Substitutions in an antibody Fv against Bacillus Hfq

The target was the RNA-binding protein Hfq from Bacillus.

Target sequence: MEETKLKVLQKERNRNRNRNRNTVSLQEKLLQEAMQEKKNVTLILLKGFHIKGTIQGYDLYSILIEAEGKQQLVYKHAISTIRF

Starting Fv, numbered sequentially along each of VH and VL: VH: QVQLVQSGAEVKKPGASVKVSCKASGYTFKDYHMSWVRQAPGQGIEWMGWILPGVDHTNYAQKVQGRVTMTTDRSTSTAYMDLRSLRSDDTAVYYCARGRRMVFADGGEGHAFDVWGQGTTVTVSS VL: DVVMTQSPLSLPVTLGQPASISCRSSQSLLHEQYGNLLNWFQQRPGQSPRRLIYKVSNRDSGVPDRFSGSGSGTDFTLKISRVEAEDVGFYYCMQELQLPLTFGGGTKVEIK

Backbone model:
């Protein structure tokens, strides 16, 4: 009885851990979706500037956005909000 | 066959400038940051900064901020690192190294510094 | 800046014996999406650095399986199960979590 209950709890922990490891972060999911759907997004910068455009790419540190045919690289630490 | 080929060794006096080139081949130049690092004699490796070609956006390490300019020429797939106001402690081997690929709509995954140039020795004699 | 500390600074080993190199970071290298962003490089005498392992434990193509990486958070280890003569040189860890990118001070592996 106790051994079986422990096995179930360990299984649940392992499944939760595996699910978390296999789950794409909400940020990356939204960035990928916006790129694939070519959404116009708004980057709201910490200094208050708004950049409206389409996300062309990203990495760990930055987002590449295109507006009016020109690309800019914006570091994530300078962004307060992304409106999708 | 991804390659990074750097310009030859340089000997400079204090106060001069040096410009090192790094010609890339075998991959899409604009998709990857290009990093510059240096290694002083008997010392570890120090990251100096990087540039994303095409956009030409740079990020410099604080220690060299104000003395370094990184540029690219997309028509020749060449990155440049210009270091000004040289001092004797700038004596090092300078490397270019390919950074992580940007993630685009087609996906993909890269990992930083998988390809290195052969190095460029810069000697600043006092 | 993330400080990367390697030990030992010098590692004399007998051919065919194991070698172990420690790398510690001043803060966790764990990214919630990508795992621990710690890479290992080998620099043979007179050569450019070569990446051996990315993201703690993933060997690059052409890297012998006697090289392995492990660790998490702030503590990481590179192991060579049986040192060969070609393994002489310097080994560096590097964190890829945040800018500026930072390297460990290096470990010299030499045959005694």
């Amino acid at each position: 009885m106790e051994e079986t209950k422990l096995k179930v709890l360990q299984k649940e922990r392992n499944r939760n851990r595996n699910r978390n490891r296999n789950t794409v972060s909400l940020q990356e999911k939204l960035l990928q979706e916006a790129m694939q759907e070519k959404k116009n997004v708004t980057l709201i910068l910490l200094k208050g500037f708004h950049i409206k455009g389409t996300i062309q790419g990203y990495d760990l540190y930055s987002i590449l956005i295109e507006a009016e045919g020109k690309q800019q690289l914006v570091y994530k630490h300078a962004i307060s909000t992304i409106r999708f | 066959q991804v390659q990074l080929v750097q310009s030859g060794a340089e000997v400079k006096k204090p106060g001069a400038s040096v410009k090192v080139s790094c010609k890339a081949s075998g991959y899409t130049f604009k998709d990857y940051h290009m990093s510059w690092v240096r290694q002083a004699p008997g010392q570890g490796i120090e990251w100096m900064g990087w540039i994303l070609p095409g956009v030409d956006h740079t990020n410099y390490a604080q220690k060299v901020q104000g003395r370094v300019t990184m540029t690219t020429d997309r028509s020749t797939s060449t990155a440049y690192m210009d270091l000004r106001s040289l001092r004797s402690d700038d004596t090092a081997v300078y490397y270019c190294a390919r950074g992580r690929r940007m993630v685009f709509a087609d996906g993909g995954e890269g990992h930083a510094f998988d390809v290195w140039g052969q190095g460029t020795t810069v000697t600043v004699s006092s | 800046d993330v400080v990367m500390t390697q030990s030992p600074l010098s590692l004399p080993v007998t051919l065919g014996q194991p070698a172990s190199i420690s790398c510690r970071s001043s803060q966790s290298l764990l990214h919630e999406q990508y795992g621990n962003l710690l890479n290992w490089f080998q620099q043979r005498p007179g050569q450019s650095p070569r990446r051996l392992i990315y993201k703690v434990s993933n060997r690059d193509s052409g890297v012998p399986d006697r090289f392995s990486g492990s660790g998490s958070g702030t503590d990481f280890t590179l192991k060579i199960s049986r040192v060969e003569a070609e393994d002489v040189g310097f080994y560096y860890c590097m964190q890829e979590l945040q800018l500026p990118l930072t390297f460990g001070g290096g470990t010299k592996v030499e045959i005694k």

All structures and changes in binding described here were predicted by computation, and none was measured.

The first candidate combined VL Q98I and L101F, at positions that only grazed target Y61. It ranked level with the starting Fv, which remained the parent sequence. F101 packed against Y61 while I98 made no lasting contact, so the added packing brought no net benefit in this pairing.

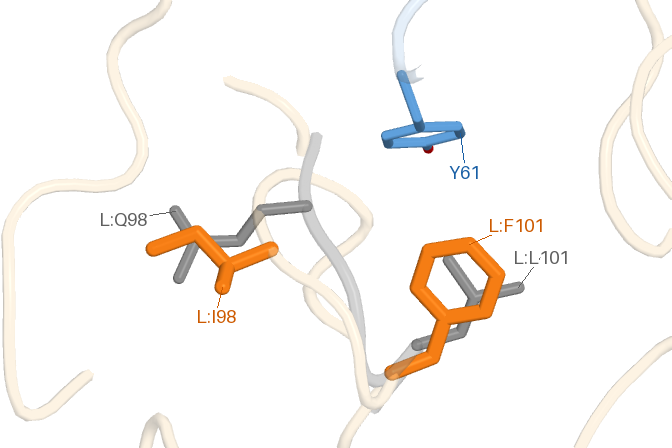
VL Q98I and L101F near target Y61, with old side chains in gray, new ones in orange and target residues in blue. Here and below, any dashes link polar atoms that lie close in one sampled model; the description keeps to bonds found in a majority of the models.

VH A105P and H111P were made together in CDR-H3, where A105 had brushed target Q32, M35 and Q36 and H111 had no stable contact. The pair scored above the parent sequence and replaced it. P105 packed against M35, and its backbone hydrogen-bonded to Q36. VH F104 traded a backbone hydrogen bond to target Q32 for packing against target G57, while P111 stayed off the target. The prolines may have stiffened the loop in a suitable shape, but their contributions were not separated.

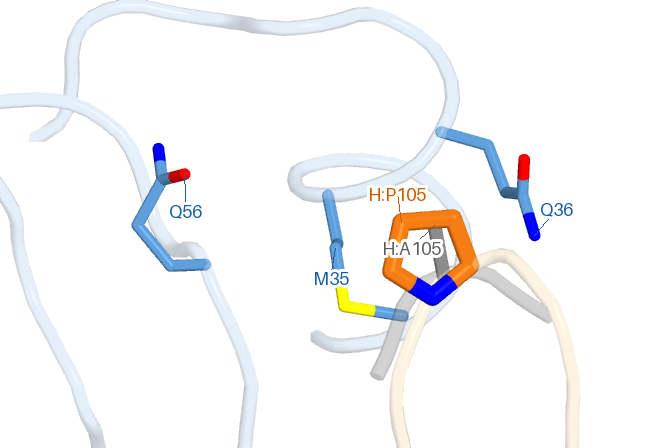
VH A105P with target M35, Q36 and Q56.

VH R100D replaced a CDR-H3 arginine that lay against target L60. This candidate was a poorer predicted binder and was dropped. The aspartate sat against target D59, so repulsion between the negative charges was a likely cause.

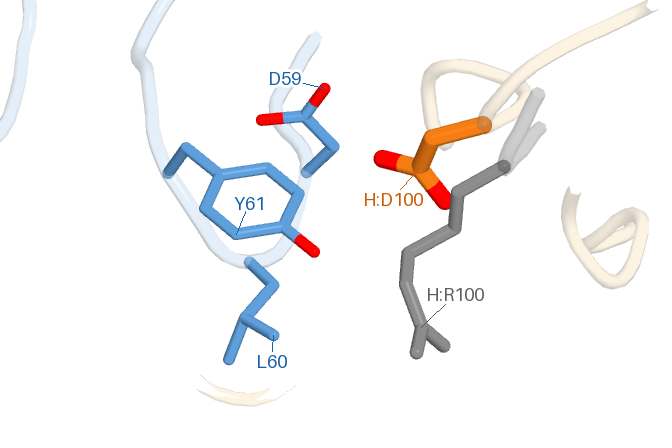
VH R100D with target D59, L60 and Y61.

Next came VH P105L with VL L30A and L99K. P105 had engaged target M35 and Q36, L99 had rested on target Y61 and Y75, and L30 had no persistent partner. The combination ranked lower and was set aside. L105 kept both neighbors but lost the backbone hydrogen bond, and K99 only skimmed target Y75 and H77, although VH H57 gained a hydrogen bond to Y75. Losing either the proline or the hydrophobic contact with the tyrosines could have been responsible.

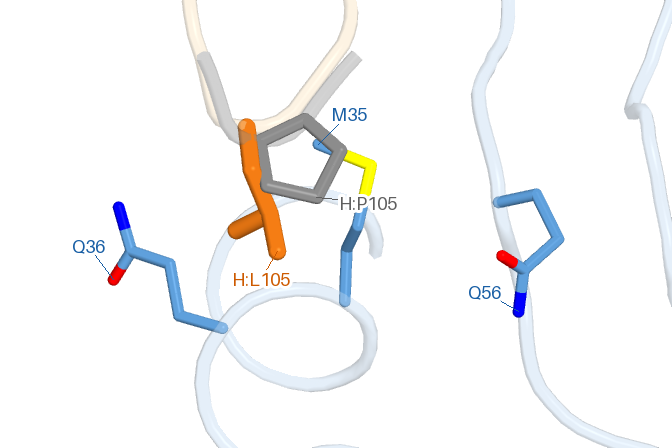
VH P105L with target M35, Q36 and Q56.

VH H57S shortened a CDR-H2 residue that packed against target L73 and Y75. It was predicted to stabilize the complex and entered the parent sequence. Serine retained only the L73 contact, and VH H33 lost a hydrogen bond to target D59. These contacts did not explain the gain.

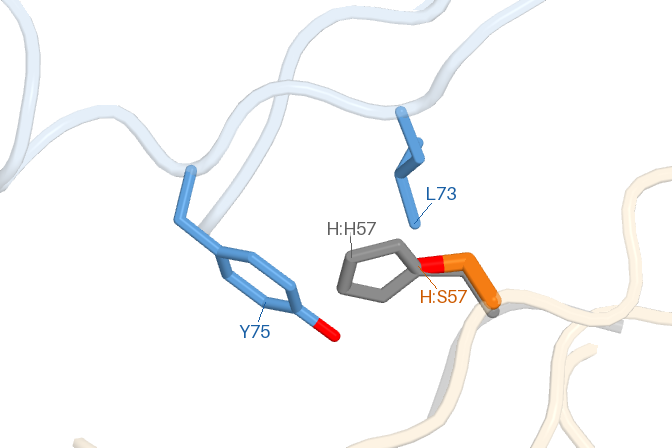
VH H57S with target L73 and Y75.

VL Q98T changed the CDR-L3 glutamine at the edge of target Y61. The ranking hardly moved, and the parent sequence was kept. Threonine touched Y61 just as lightly, suggesting that this side chain contributed little.

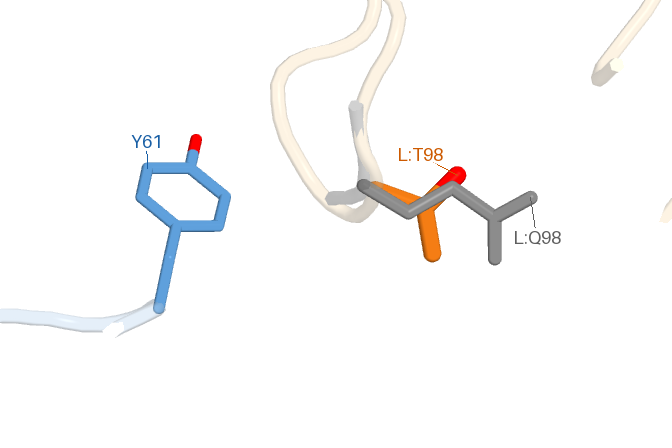
VL Q98T beside target Y61.

Another candidate joined VH L52V to VL H31I and E96M. L52 had contacted target L73, H31 had contacted target L60, and the E96 backbone had hydrogen-bonded to target Y61. It scored far below the parent sequence and was discarded. The Fv could not be placed reliably on the target, so no new contacts could be assigned. Disturbing several contact sites at once may have been too much, but no single substitution could be blamed.

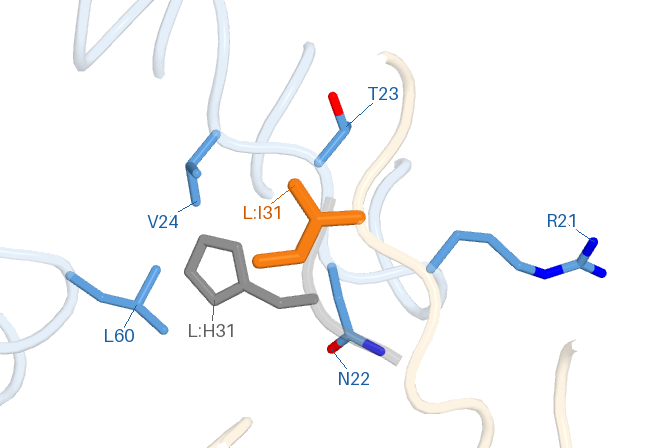
VL H31I with target R21, N22, T23, V24 and L60.

VL L30R put a charge on a CDR-L1 position that, in the current parent sequence, leaned on target R21. Predicted binding was essentially unchanged, and leucine stayed. The new arginine found no steady partner, so the R21 contact appeared dispensable.

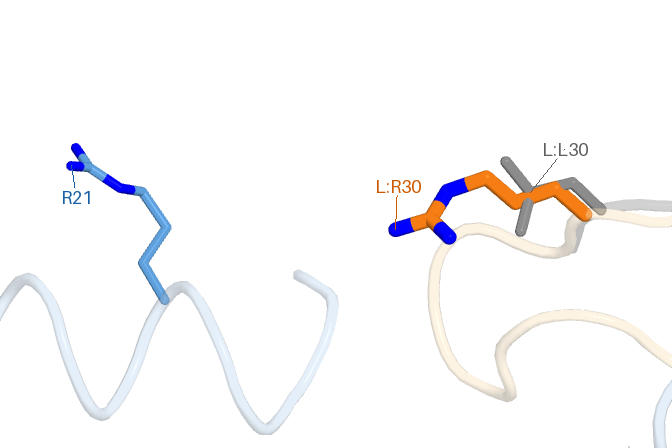
VL L30R near target R21.

VH F104W enlarged the CDR-H3 ring lying over target G57. The result was a better predicted binder and became the parent sequence. Tryptophan kept G57 and also reached target Q56 and L64. Glycine leaves an open patch on a strand, and the broader indole probably covered it more fully.

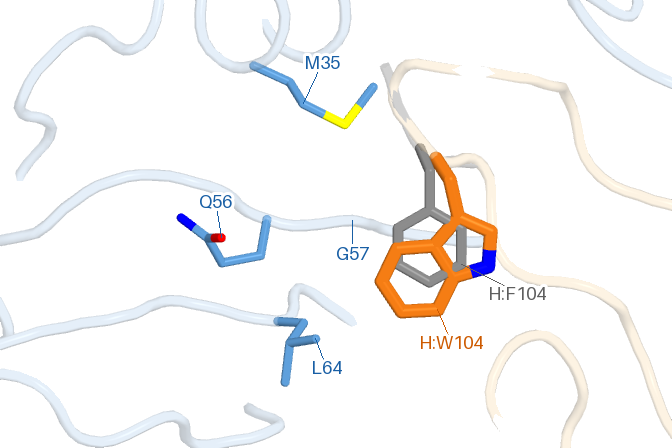
VH F104W with target M35, Q56, G57 and L64, the old binder overlaid on the new pose.

VL E96Q neutralized the CDR-L3 residue whose backbone hydrogen-bonded to target Y61. The candidate was inferior by the score and was not kept. The backbone bond survived, leaving the loss unexplained by contacts. The glutamate's charge may have helped organize the surrounding loops.

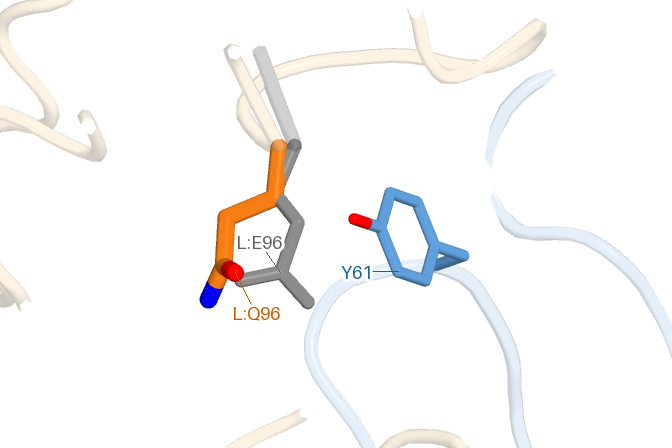
VL E96Q beside target Y61.

VH S57H and V103A were then combined with the framework substitution VL Y54T. S57 had touched target L73, V103 had packed against target Y58 with a hydrogen bond between their backbones, and Y54 had no regular target contact. The candidate ranked higher, and all three substitutions were carried forward. A103 preserved both interactions with Y58, T54 stayed clear of the target, and the restored H57 packed against target L73 and Y75 and hydrogen-bonded to the latter.

The pose also shifted. VH M102 reached target L73, VH E109 met target D59, and VH N59 exchanged packing for a hydrogen bond with target Y75. VH W50 lost its bond to Y75, and VH L52 eased away from L73. The smaller residue at 103 may have let the Fv settle differently, though this candidate alone could not assign credit.

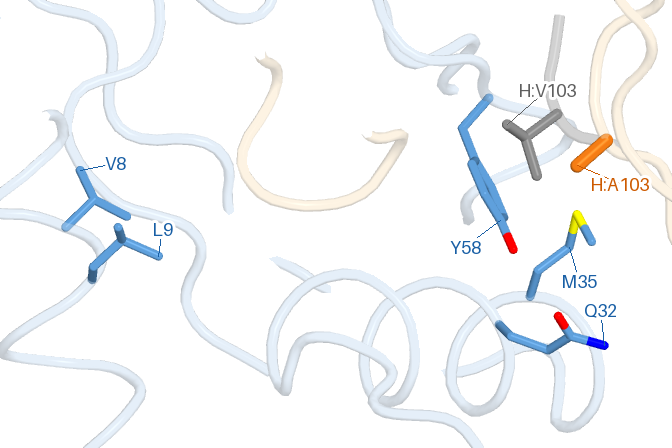
VH V103A with target V8, L9, Q32, M35 and Y58.

VH R100L was paired with VL L97A. By then R100 spanned target D59, L60 and Y61, while L97 brushed the latter two. The pair was predicted to destabilize the complex and was rejected. L100 held D59 and Y61 but lost L60, and A97 only grazed Y61. VL H31 and Q33 picked up target L60 and V24, respectively. As with R100D, removing a positive charge beside D59 was a plausible cost, although L97A may have contributed.

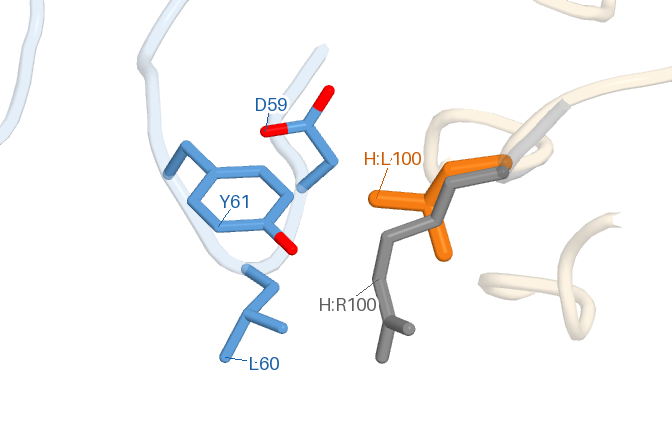
VH R100L with target D59, L60 and Y61, the old binder overlaid on the new pose.

VL L30H altered a leucine that now had no consistent target contact. It scored about the same as the parent sequence and was not adopted. Histidine was equally unengaged, as expected for a peripheral position.

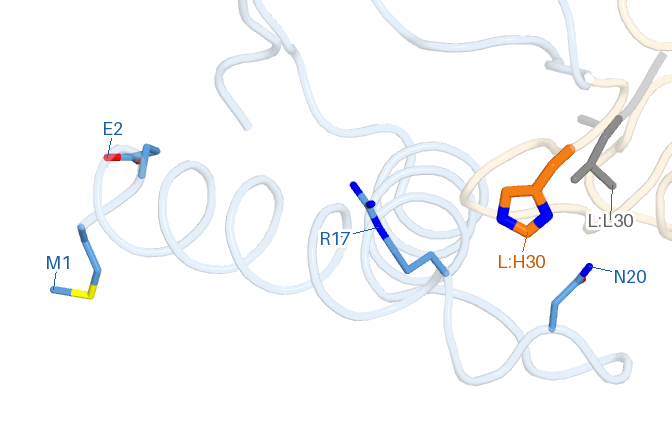
VL L30H with target M1, E2, R17 and N20.

VH L52F was tested with VL Y34L and L97N. Y34 had packed against target L60, whereas L52 lightly touched target L73 and L97 lightly touched target L60 and Y61. This was a much poorer predicted binder, and the parent sequence stood. F52 met target L64, L34 kept L60, N97 skimmed Y61, and VL Q33 lost its hydrogen bond to target E28. That loss or the extra bulk at 52 may have mattered, but the effects were confounded.

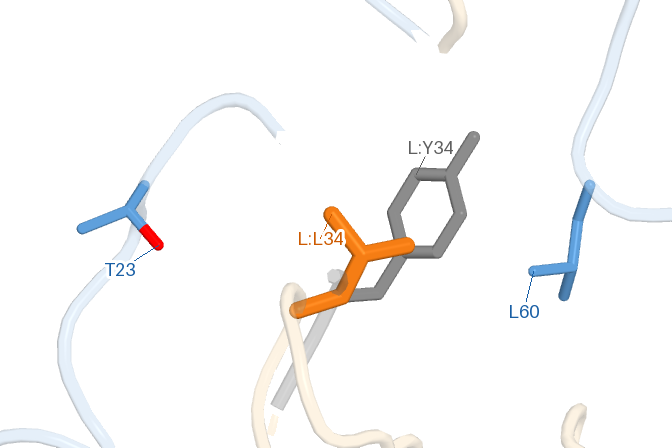
VL Y34L with target T23 and L60, the old binder overlaid on the new pose.

VH L52W, on its own, replaced the same CDR-H2 leucine at the fringe of target L73. It ranked lower and was dropped. Tryptophan packed against target L64 while VH V55 lost its contact there, and VL K55 gained a hydrogen bond to target N22. The large ring probably displaced a useful neighbor.

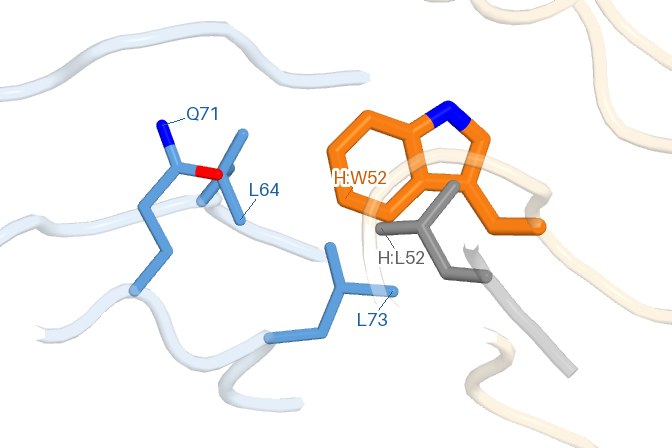
VH L52W with target L64, Q71 and L73.

VH A103V put valine back where alanine packed against target Y58 and bonded to its backbone. The candidate scored below the parent sequence, so alanine was retained. Both Y58 interactions persisted and VL Y34 gained a hydrogen bond to target E28, but VH R100, M102 and E109 lost their packing against target Y61, L73 and D59, respectively. This reversal isolated a benefit of alanine, whose small size likely let the rest of CDR-H3 lie closer to the target.

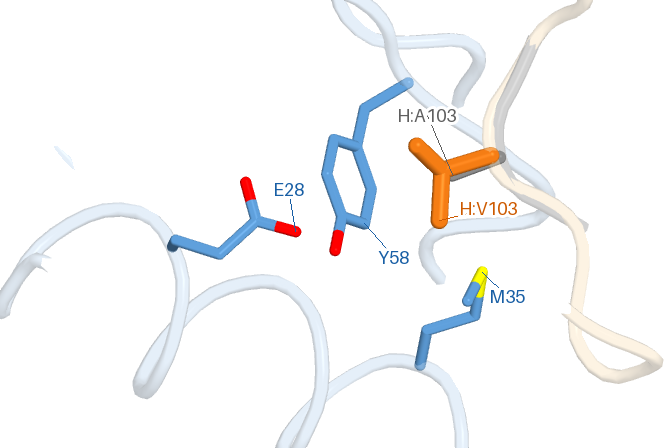
VH A103V with target E28, M35 and Y58.

The best design overall carried VH V103A, F104W, A105P and H111P and VL Y54T, with VH H57 back as it began. It ranked far higher than the starting Fv, and its interface was predicted with confidence.

Final sequence: VH: QVQLVQSGAEVKKPGASVKVSCKASGYTFKDYHMSWVRQAPGQGIEWMGWILPGVDHTNYAQKVQGRVTMTTDRSTSTAYMDLRSLRSDDTAVYYCARGRRMAWPDGGEGPAFDVWGQGTTVTVSS VL: DVVMTQSPLSLPVTLGQPASISCRSSQSLLHEQYGNLLNWFQQRPGQSPRRLITKVSNRDSGVPDRFSGSGSGTDFTLKISRVEAEDVGFYYCMQELQLPLTFGGGTKVEIK

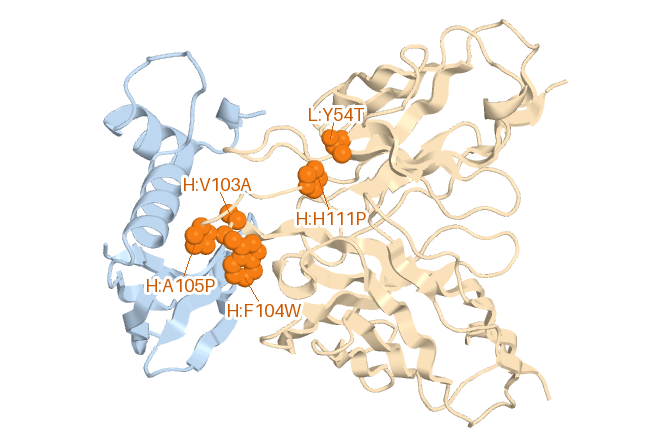
The final complex, with the target in pale blue, the Fv in pale orange and side chains that differ from the start as orange spheres.

Taken together, the predictions favored a CDR-H3 fitted closely along target residues Q56 to Y61. They preferred a positive arginine at VH 100 beside target D59, a small alanine at VH 103 bonded backbone to backbone with target Y58, and a broad tryptophan at VH 104 over target Q56, G57 and L64. VH M102, never varied, added hydrophobic packing along this stretch and against target L73. Proline at VH 105 appeared to suit the helix at target M35 and Q36, although it was only changed alongside other positions. The separate value of VH P111 and VL T54 remained unknown.

Around this core, aromatic or aliphatic side chains covered the target's hydrophobic residues: VH W50 and VL L99 on Y61, VL Y34 on L60, and VH V55 on L64. Polar groups supplied hydrogen bonds, from VH H33 to target D59, VH H57 and N59 to target Y75, and VL Q33 to target E28. Histidine was not clearly required at VH 57, since serine had ranked higher in an earlier background. At VL 96, glutamate was favored over glutamine even though its bond to target Y61 came from the backbone.

The predictions argued against an acid at VH 100, valine at VH 103 in the final setting, and a bulky ring at VH 52. Less certainly, they also disfavored lysine at VL 99. Nearby like charges were not always prohibitive, as the final design held VH E109 near target E28 and D59, and VL E32 near target E12. The substitutions tried at VL 30, 98 and 101 offered no predicted gain.